# Minibinder replacements against the dihydrolipoyllysine-residue acyltransferase component of the branched-chain alpha-ketoacid dehydrogenase complex

Target sequence: MRGFDEDMAQQNEKTFHLPDLGEGLVEATVLEWLAGPGERVERNGPLVEVETTKSAAEIPSPHAGVVRRLHAEEGDVVEVGAPLVTFEVEAEEDGAGIVGTVPAGEPPRRRVRLTPPEDD

Starting binder: LNYIRRQIIRMFEEENVRIGEELLRYFERLYNRERRPRIRRVLKRIVRQINLMLLIQRIRHMLSPQKARRMLRRKQEKTMRYFYEYVRLIQ

Structure prediction before any mutation:
């Protein structure tokens, strides 16, 4: 039936957590979001500037995709391991991300469906 | 409210900590007296941006001049947007 399409769509989100900052640091203050909800980012592209007691640092995006939600606002203190951002991660590459190309109905071969399955 | 708008602009353009501290007290007082949740959220965002401006001034020496100016310009834009939203909500 249609269970496969729904299962594949469930893998389009990833949540990035504040990574270990080293030096015994356990938290950071968000100075500036360099990307916001609805914006596309590249892997290793600009994501967020943070301040610790020792430095200001830019944390790059671990994923290419669209920012779905920010879990902290500028000025918030975020602990290491706490969620920072949830991405909608699109299919990664032309050939690798396309399973069952027939549902698309078009042969661009390099794109996959952008939207979740419709299931009203 | 034109006076407050001008003071916000001056705080960011002049990087003026005294104006920032005065605006912080002003908006904190508004936030503490306000009970409507939507308006409280906007006021809290304004307070956060002012606190961030003050923090950026404290760590200015850790930032390149170009990065600091970019951050302050973006925070000025956000603060003005939140301030106009606040004004709209209290009409």
């Amino acid at each position: 039936m249609r269970g496969f399409d729904e299962d594949m769509a469930q893998q389009n989100e990833k949540t990035f957590h504040l990574p270990d900052l080293g030096e015994g640091l356990v938290e950071a203050t968000v100075l500036e979001w360099l990307a916001g909800p609805g914006e596309r980012v590249e892997r290793n592209g600009p994501l967020v500037e943070v301040e610790t007691t020792k430095s200001a640092a830019e944390i790059p995006s671990p994923h290419a995709g669209v920012v779905r939600r920010l879990h902290a606002e500028e000025g918030d203190v975020v602990e290491v391991g706490a969620p920072l951002v949830t991405f909608e991660v699109e299919a990664e590459e032309d050939g690798a991300g396309i399973v069952g190309t027939v549902p698309a109905g078009e042969p661009p071969r390099r794109r996959v469906r952008l939207t979740p399955p419709e299931d009203d | 409210l034109n006076y407050i708008r001008r003071q916000i602009i001056r705080m960011f353009e002049e990087e003026n900590v005294r104006i920032g501290e005065e605006l912080l007290r002003y908006f904190e007082r508004l936030y503490n007296r306000e009970r409507r949740p939507r308006i409280r959220r906007v006021l809290k965002r304004i307070v956060r941006q002012i606190n961030l401006m003050l923090l950026i001034q404290r760590i200015r020496h850790m930032l390149s001049p170009q990065k600091a100016r970019r951050m302050l310009r973006r925070k000025q834009e956000k603060t003005m947007r939140y301030f106009y939203e606040y004004v709209r909500l209290i009409q």

All structures and binding effects described here are computed predictions, not experimental measurements.

## p.Arg48Lys, p.Gln49Met and p.Met62Asn

On binder helix 3, Arg48 forms salt bridges with target Glu73 and Asp76, Gln49 grazes target Glu74, and Met62 rests on target Ser55. If the binder undergoes these replacements, its complex with the target is predicted to form more readily, and all three are carried forward.

Lys48 keeps both bridges, Met49 lies against target Glu74, and Asn62 hydrogen-bonds to the backbone of target Lys54. Binder Leu55 also reaches target Thr29. Added contact with the charge pairs intact may explain the gain, though no single replacement can be credited.

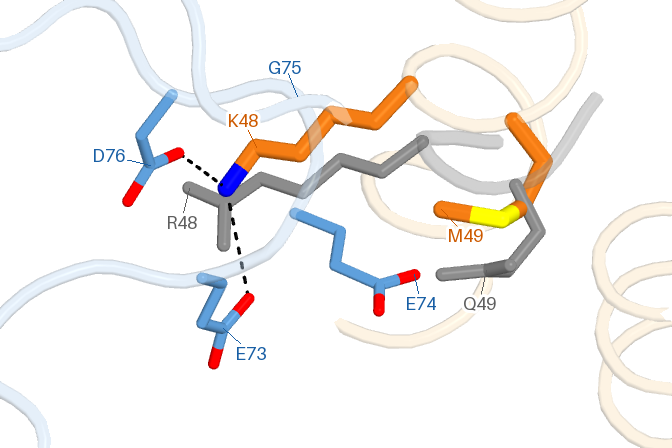
p.Arg48Lys and p.Gln49Met, with old side chains gray, new ones orange, and target Glu73, Glu74, Gly75 and Asp76 blue. In every panel, a dashed line is a polar contact in that particular model; the text follows the consensus of the predictions, so the two can differ.

## p.Arg45Lys, p.Leu55Arg and p.Asn62Met

Along binder helix 3, Arg45 pairs with target Glu73, Leu55 covers target Thr29, Leu31 and Glu51, and Asn62 bonds to the target's Lys54 backbone. This mutant's predicted affinity is lower than that of the best design so far.

Lys45 has no lasting contact, and Met62 returns to target Ser55. Arg55 bridges to target Glu51 but gives up leucine's packing, which a salt bridge may not make up for.

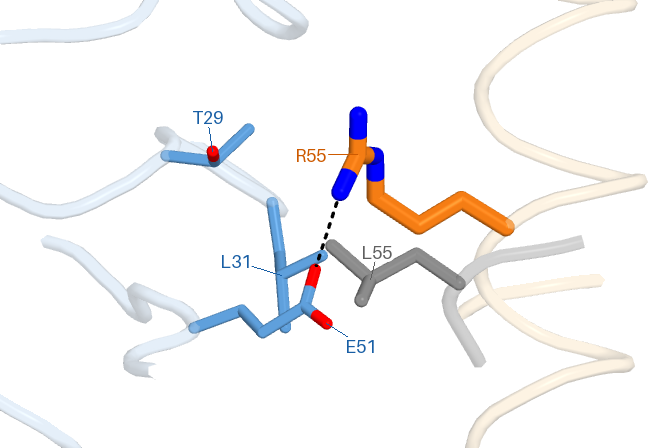
p.Leu55Arg beside target Thr29, Leu31 and Glu51.

## p.Leu55Val, p.Gln66Phe, p.Arg74His and p.Lys78Arg

Binder Leu55 spans target Thr29, Leu31 and Glu51. On binder helix 4, Gln66 has no stable partner, while Arg74 and Lys78 pair with target Glu32 and Glu74, respectively. Swapping in these replacements is expected to leave a weaker binder.

Val55 reaches only target Glu51, His74 makes a hydrogen bond in place of the salt bridge, Arg78 keeps its pairing, and Phe66 stays unengaged. The losses apparently outweigh new contacts from binder Arg58 to target Glu51 and from binder Ile59 and Asn62 to target Ser55.

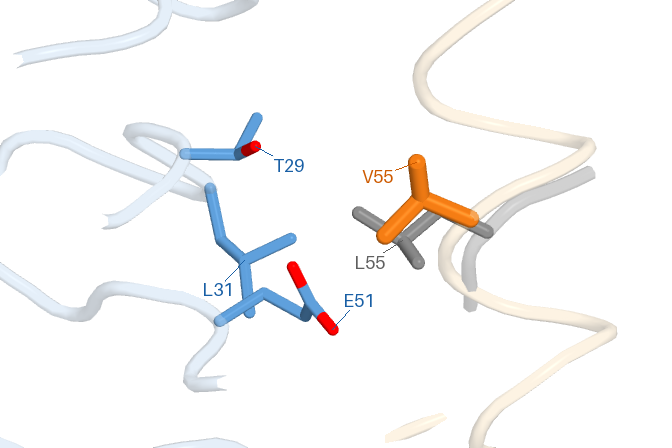
p.Leu55Val beside target Thr29, Leu31 and Glu51.

## p.Lys48Leu, p.Leu52Ile, p.Leu55Arg and p.Arg74Ile

Binder Leu52, on helix 3, sits against target Leu31, Glu74 and Gly75, and binder Leu55 shares that leucine. Binder Lys48 bridges to target Glu73 and Asp76, and binder Arg74 to target Glu32. With these replacements, the complex is predicted to form far less readily.

No reliable binding geometry emerges. Removing two positive partners of target acids while reshaping the nonpolar contact is a plausible cause.

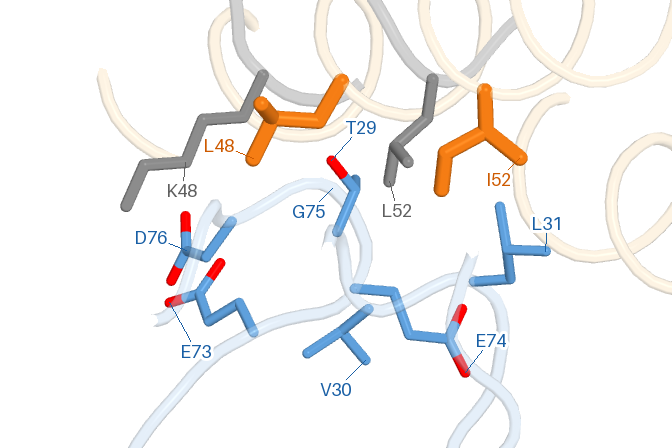
p.Leu52Ile and p.Lys48Leu near target Leu31 and Glu73 to Asp76.

## p.Met49Val, p.Leu52Met and p.Leu55Arg

Binder Met49 leans on target Glu74, and binder Leu52 and Leu55 both meet target Leu31. Compared with the best design so far, this mutant has much lower computed affinity.

Its placement is too uncertain to assign contacts. A flexible methionine and a charged arginine may cover the target's leucine less well than the original pair.

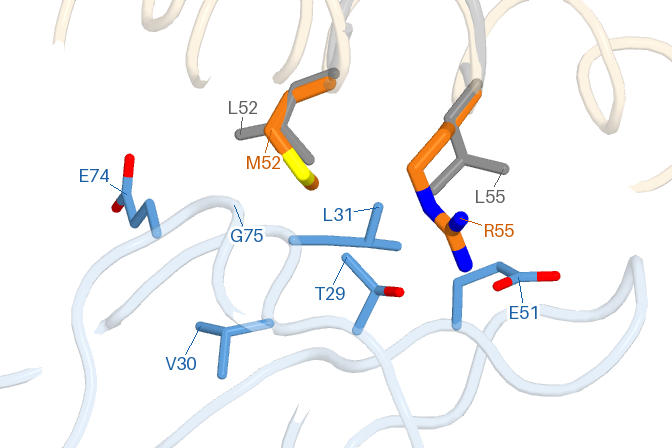
p.Leu52Met and p.Leu55Arg near target Thr29, Leu31, Glu51 and Glu74.

## p.Lys48Asn, p.Met49Leu, p.Leu55Ile and p.Met71Thr

Binder Lys48 pairs with target Glu73 and Asp76. The binder's Met49, Leu55 and Met71 (helix 4) touch target Glu74, Leu31 and Glu49, respectively. Making these replacements leaves a weaker binder in the prediction.

Asn48 trades the salt bridges for packing on target Glu74 and Gly75 and hydrogen bonds to target Asp76 and the Glu74 backbone. Leu49 only brushes its partner, Ile55 loses target Leu31, and Thr71 disengages. The new contacts probably cannot offset the lost charge pairs and nonpolar cover.

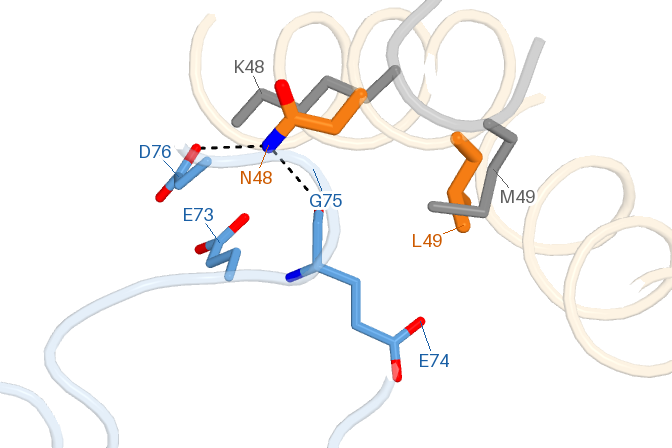
p.Lys48Asn and p.Met49Leu beside target Glu73 to Asp76.

## p.Lys48Arg, p.Leu52Ile, p.Arg70His and p.Lys75Glu

Binder Lys48 and Leu52 contact the target's Glu73 to Asp76 stretch. On binder helix 4, Arg70 has no regular partner, while Lys75 bonds to the target's Leu31 backbone and bridges to its Glu32 and Glu74. If the binder takes these replacements, the complex is expected to form much less readily.

The mutant has no dependable pose. Glu75 would put a negative charge between two target acids and cannot donate the backbone hydrogen bond, making it a likely contributor.

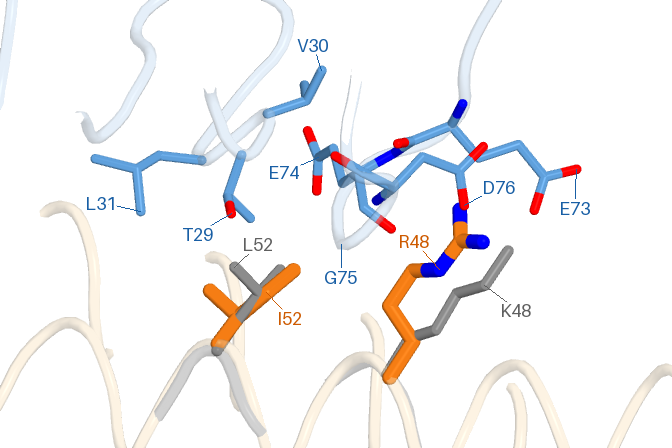
p.Leu52Ile and p.Lys48Arg near target Leu31 and Glu73 to Asp76.

## p.Arg45Glu, p.Leu55Phe and p.Arg74His

Binder Arg45 and Arg74 pair with target Glu73 and Glu32, respectively, and binder Leu55 covers target Thr29, Leu31 and Glu51. The mutant's modelled affinity is far below that of the best design so far.

How it would dock is unclear. Reversing one positive charge and largely removing another probably suits this acidic surface poorly, and phenylalanine may be too bulky.

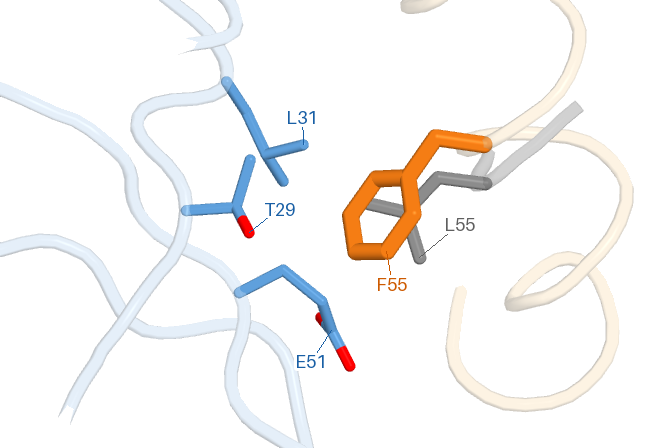
p.Leu55Phe beside target Thr29, Leu31 and Glu51.

## p.Ile39Thr, p.Arg45Lys, p.Asn51Arg and p.Leu63Phe

On binder helix 3, Ile39 and Asn51 make no lasting target contact, and Arg45 pairs with target Glu73. Leu63, in a binder loop, just reaches target Ala56. Swapping in these replacements is predicted to give a stronger binder, which becomes the best design so far.

Phe63 settles against target Ala56, Lys45 only skims target Glu73, and Thr39 and Arg51 have no stable partners. The larger ring may add useful packing, although its effect is not isolated. The salt bridge from binder position 45 appears dispensable here.

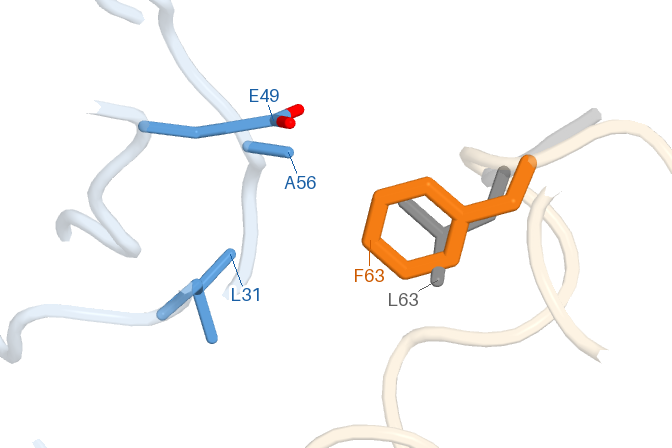
p.Leu63Phe with target Leu31, Glu49 and Ala56.

## p.Arg58Gln, p.Ile59Val and p.Lys75Leu

On binder helix 3, Arg58 lies near the like-charged target Lys54, and Ile59 rests on target Glu51 and Lys54. Binder Lys75 holds the target's Leu31 backbone and Glu74. After these replacements, the complex is predicted to form far less readily.

The new contacts cannot be trusted. Any relief of repulsion is probably outweighed by shortening Ile59 and removing the amine of Lys75.

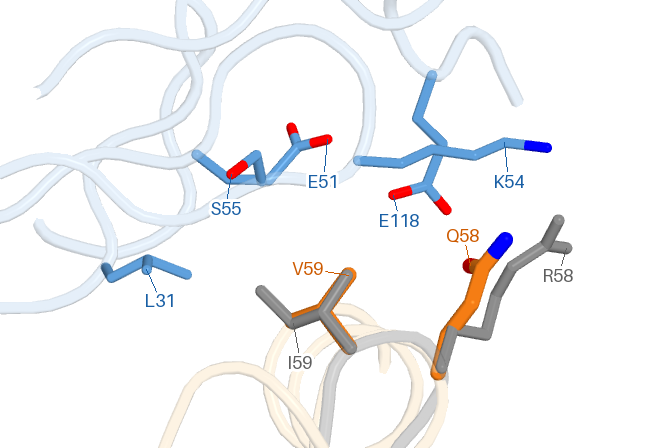
p.Ile59Val and p.Arg58Gln near target Leu31, Glu51, Lys54 and Ser55.

## p.Lys45Tyr, p.Leu52Val, p.Ile56Val and p.Lys67Asn

Binder Lys45 and Ile56 lightly touch target Glu73 and Leu31, respectively. Binder Leu52 fits against target Leu31, Glu74 and Gly75, and Lys67 on binder helix 4 pairs with target Glu49. Predicted affinity falls far below that of the best design so far.

No convincing arrangement is found. Two shorter side chains may leave a gap over target Leu31, and asparagine cannot keep the salt bridge.

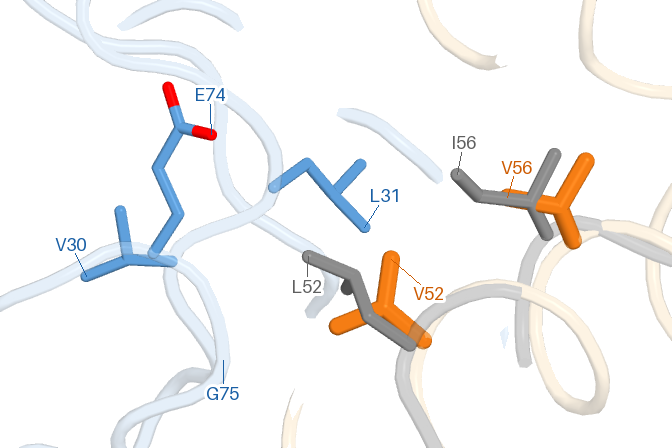
p.Leu52Val and p.Ile56Val near target Val30, Leu31, Glu74 and Gly75.

## p.Leu52Met, p.Ile59Thr, p.Asn62Asp and p.Lys78Trp

Binder Leu52, Ile59 and Asn62 lie against target Leu31, Glu51 and Ala56, respectively, and binder Lys78 bridges to target Glu74. Introducing these replacements is expected to leave a much weaker binder.

Its position on the target is unresolved. Adding an acid and removing a lysine should reduce attraction to this surface, while methionine and threonine may loosen the packing.

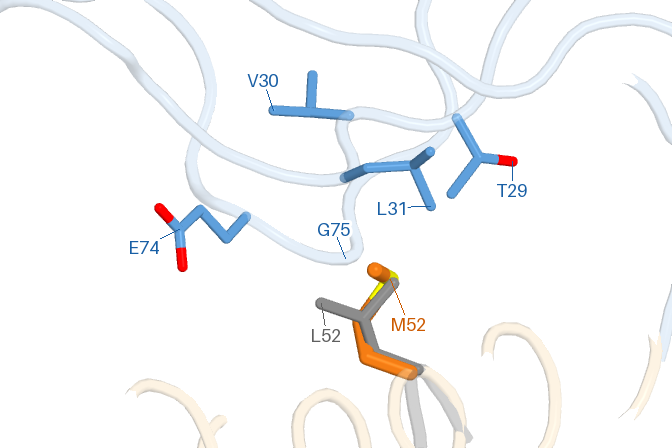
p.Leu52Met near target Thr29, Leu31, Glu74 and Gly75.

## p.Lys45Leu, p.Met49Tyr, p.Leu55Ile and p.Phe63His

Binder Lys45 grazes target Glu73, while binder Met49, Leu55 and Phe63 rest on target Glu74, Leu31 and Ala56, respectively. If these replacements are made, the modelled complex forms far less readily.

There is no reliable pose to explain why. Ile55 loses target Leu31 in an earlier mutant and may do so again, and the more polar His63 may suit the target's alanine less well.

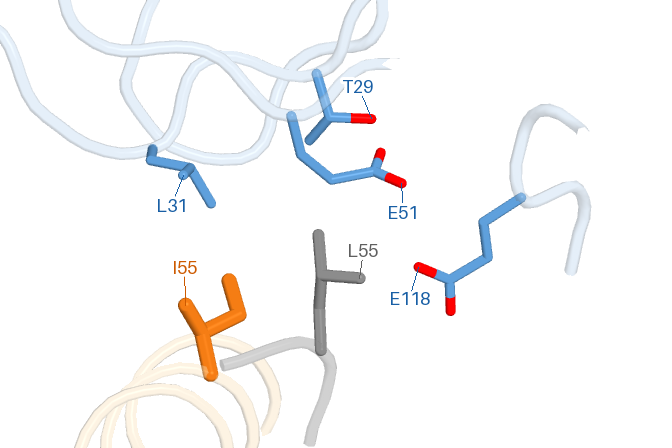
p.Leu55Ile beside target Thr29, Leu31 and Glu51.

## p.Gln7Asn, p.Met49Thr, p.Leu55Arg and p.Gln76Glu

Binder Gln7 (helix 1) and Gln76 (helix 4) lack stable target contacts. Binder Met49 touches target Glu74, and binder Leu55 covers target Thr29, Leu31 and Glu51. This mutant's computed affinity is much lower than that of the best design so far.

Asn7, Thr49 and Glu76 are unengaged. Arg55 lies along target Thr29 and Glu51, adding a hydrogen bond and a salt bridge, but misses target Leu31. Covering that leucine may matter more than extra polar bonds.

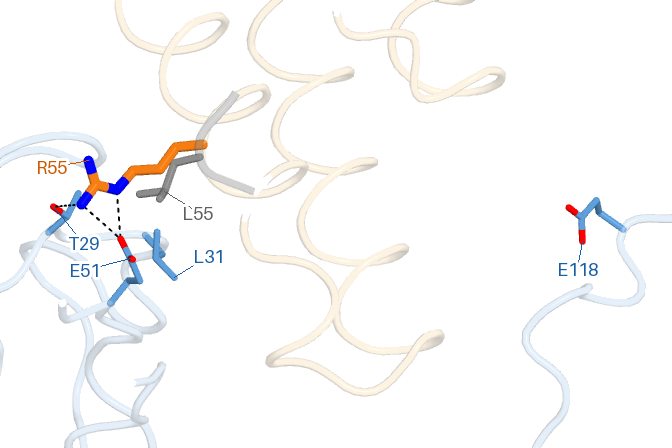
p.Leu55Arg with target Thr29, Leu31, Glu51 and Glu118.

## p.Phe12Ser, p.Arg18Glu, p.Ile50Thr and p.Gln76Gly

Binder Phe12, Arg18, Ile50 and Gln76 sit on helices 1, 2, 3 and 4, respectively, and none consistently touches the target. Swapping in these replacements gives a stronger predicted binder, and all four are carried forward.

The new residues are equally unengaged. Binder Lys48 gains packing against target Gly75, while binder Met49 loosens from target Glu74. These small shifts do not explain the improvement.

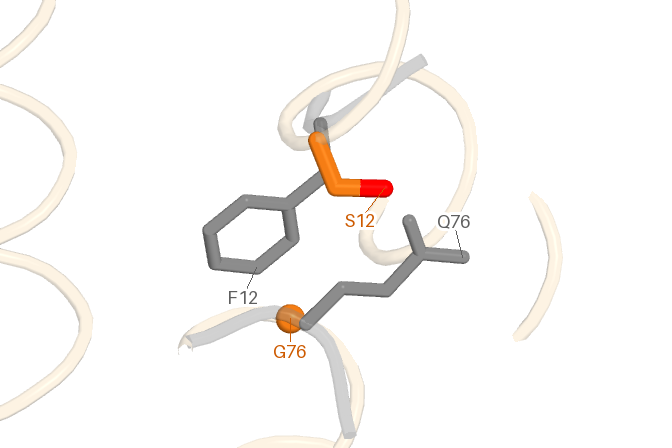
p.Phe12Ser and p.Gln76Gly, with no target residue near enough to draw.

## p.Lys44Gln, p.Lys48Ile and p.Arg58Tyr

On binder helix 3, Lys44 and Arg58 have no steady partners, whereas Lys48 bridges to target Glu73 and Asp76 and touches target Gly75. With these replacements, the complex is expected to form much less readily.

The docking is uncertain, but isoleucine cannot pair with the acids, and losing three positive charges probably weakens the overall attraction.

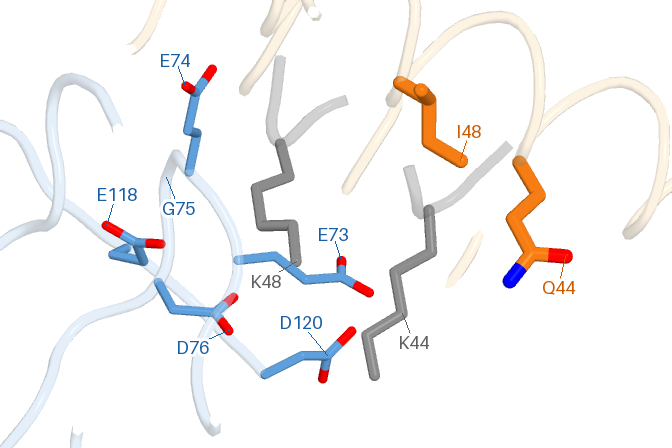
p.Lys48Ile and p.Lys44Gln near target Glu73 to Asp76.

## p.Met49Gln, p.Leu55Lys, p.Arg70Tyr and p.Arg74His

Binder Met49 brushes target Glu74, and binder Leu55 covers target Thr29, Leu31 and Glu51. Binder Arg70 and Arg74 both pair with target Glu32. The mutant's predicted affinity is far lower than that of the best design so far.

No well-defined complex emerges. Likely causes are a charge placed over target Leu31 and the loss of both arginines at target Glu32.

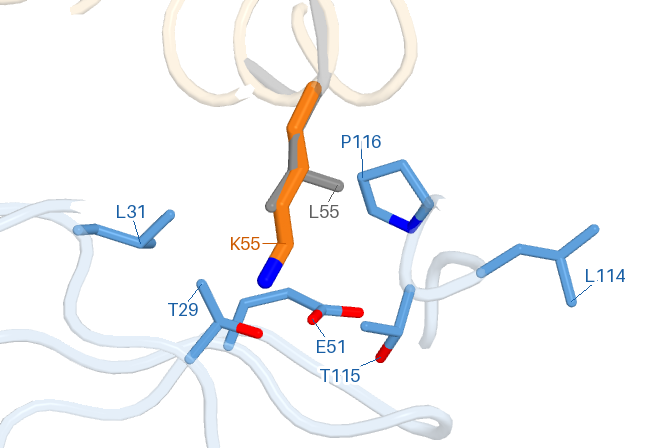
p.Leu55Lys beside target Thr29, Leu31 and Glu51.

## The resulting design and the target's preferences

The best design overall: LNYIRRQIIRMSEEENVEIGEELLRYFERLYNRERRPRTRRVLKKIVKMTRLMLLIQRIRHNFSPQKARRMLRRKGEKTMRYFYEYVRLIQ

It carries p.Phe12Ser, p.Arg18Glu, p.Ile39Thr, p.Arg45Lys, p.Arg48Lys, p.Gln49Met, p.Ile50Thr, p.Asn51Arg, p.Met62Asn, p.Leu63Phe and p.Gln76Gly. It is predicted to bind far better than the starting binder, with a confidently modelled interface.

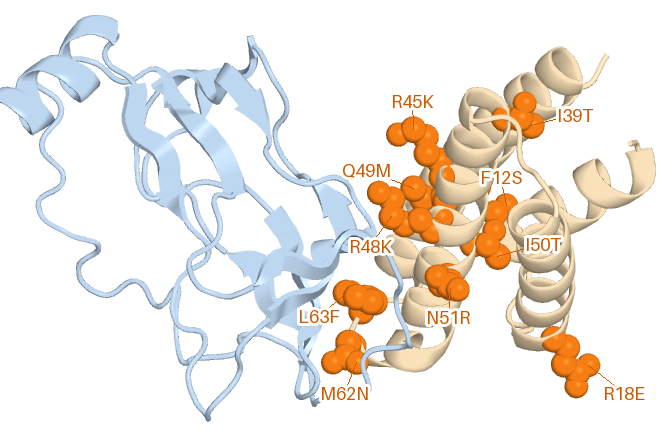
The whole final complex, with the target pale blue, the binder pale orange and side chains that differ from the start as orange spheres.

The predictions favor a nonpolar center bordered by positive charges, although every mutant combines replacements, so individual preferences are inferred. On binder helix 3, Leu52, Leu55 and Ile59 cover target Leu31 and its neighbors. Beyond them, binder Asn62 and the aromatic Phe63 rest on target Ala56.

The surrounding acids favor long, basic side chains. Binder Lys48 pairs with target Glu73 and Asp76. From binder helix 4, Lys67 meets target Glu49, Arg70 and Arg74 meet target Glu32, and Lys78 meets target Glu74. Binder Lys75 bridges those last two acids and bonds to the target's Leu31 backbone.

The predictions disfavor neutralizing or reversing these charges, shortening Ile59, and replacing either central leucine, even with another nonpolar residue or with an arginine that gains a salt bridge at position 55. They favor keeping that center intact and varying the rim and the positions outside the interface.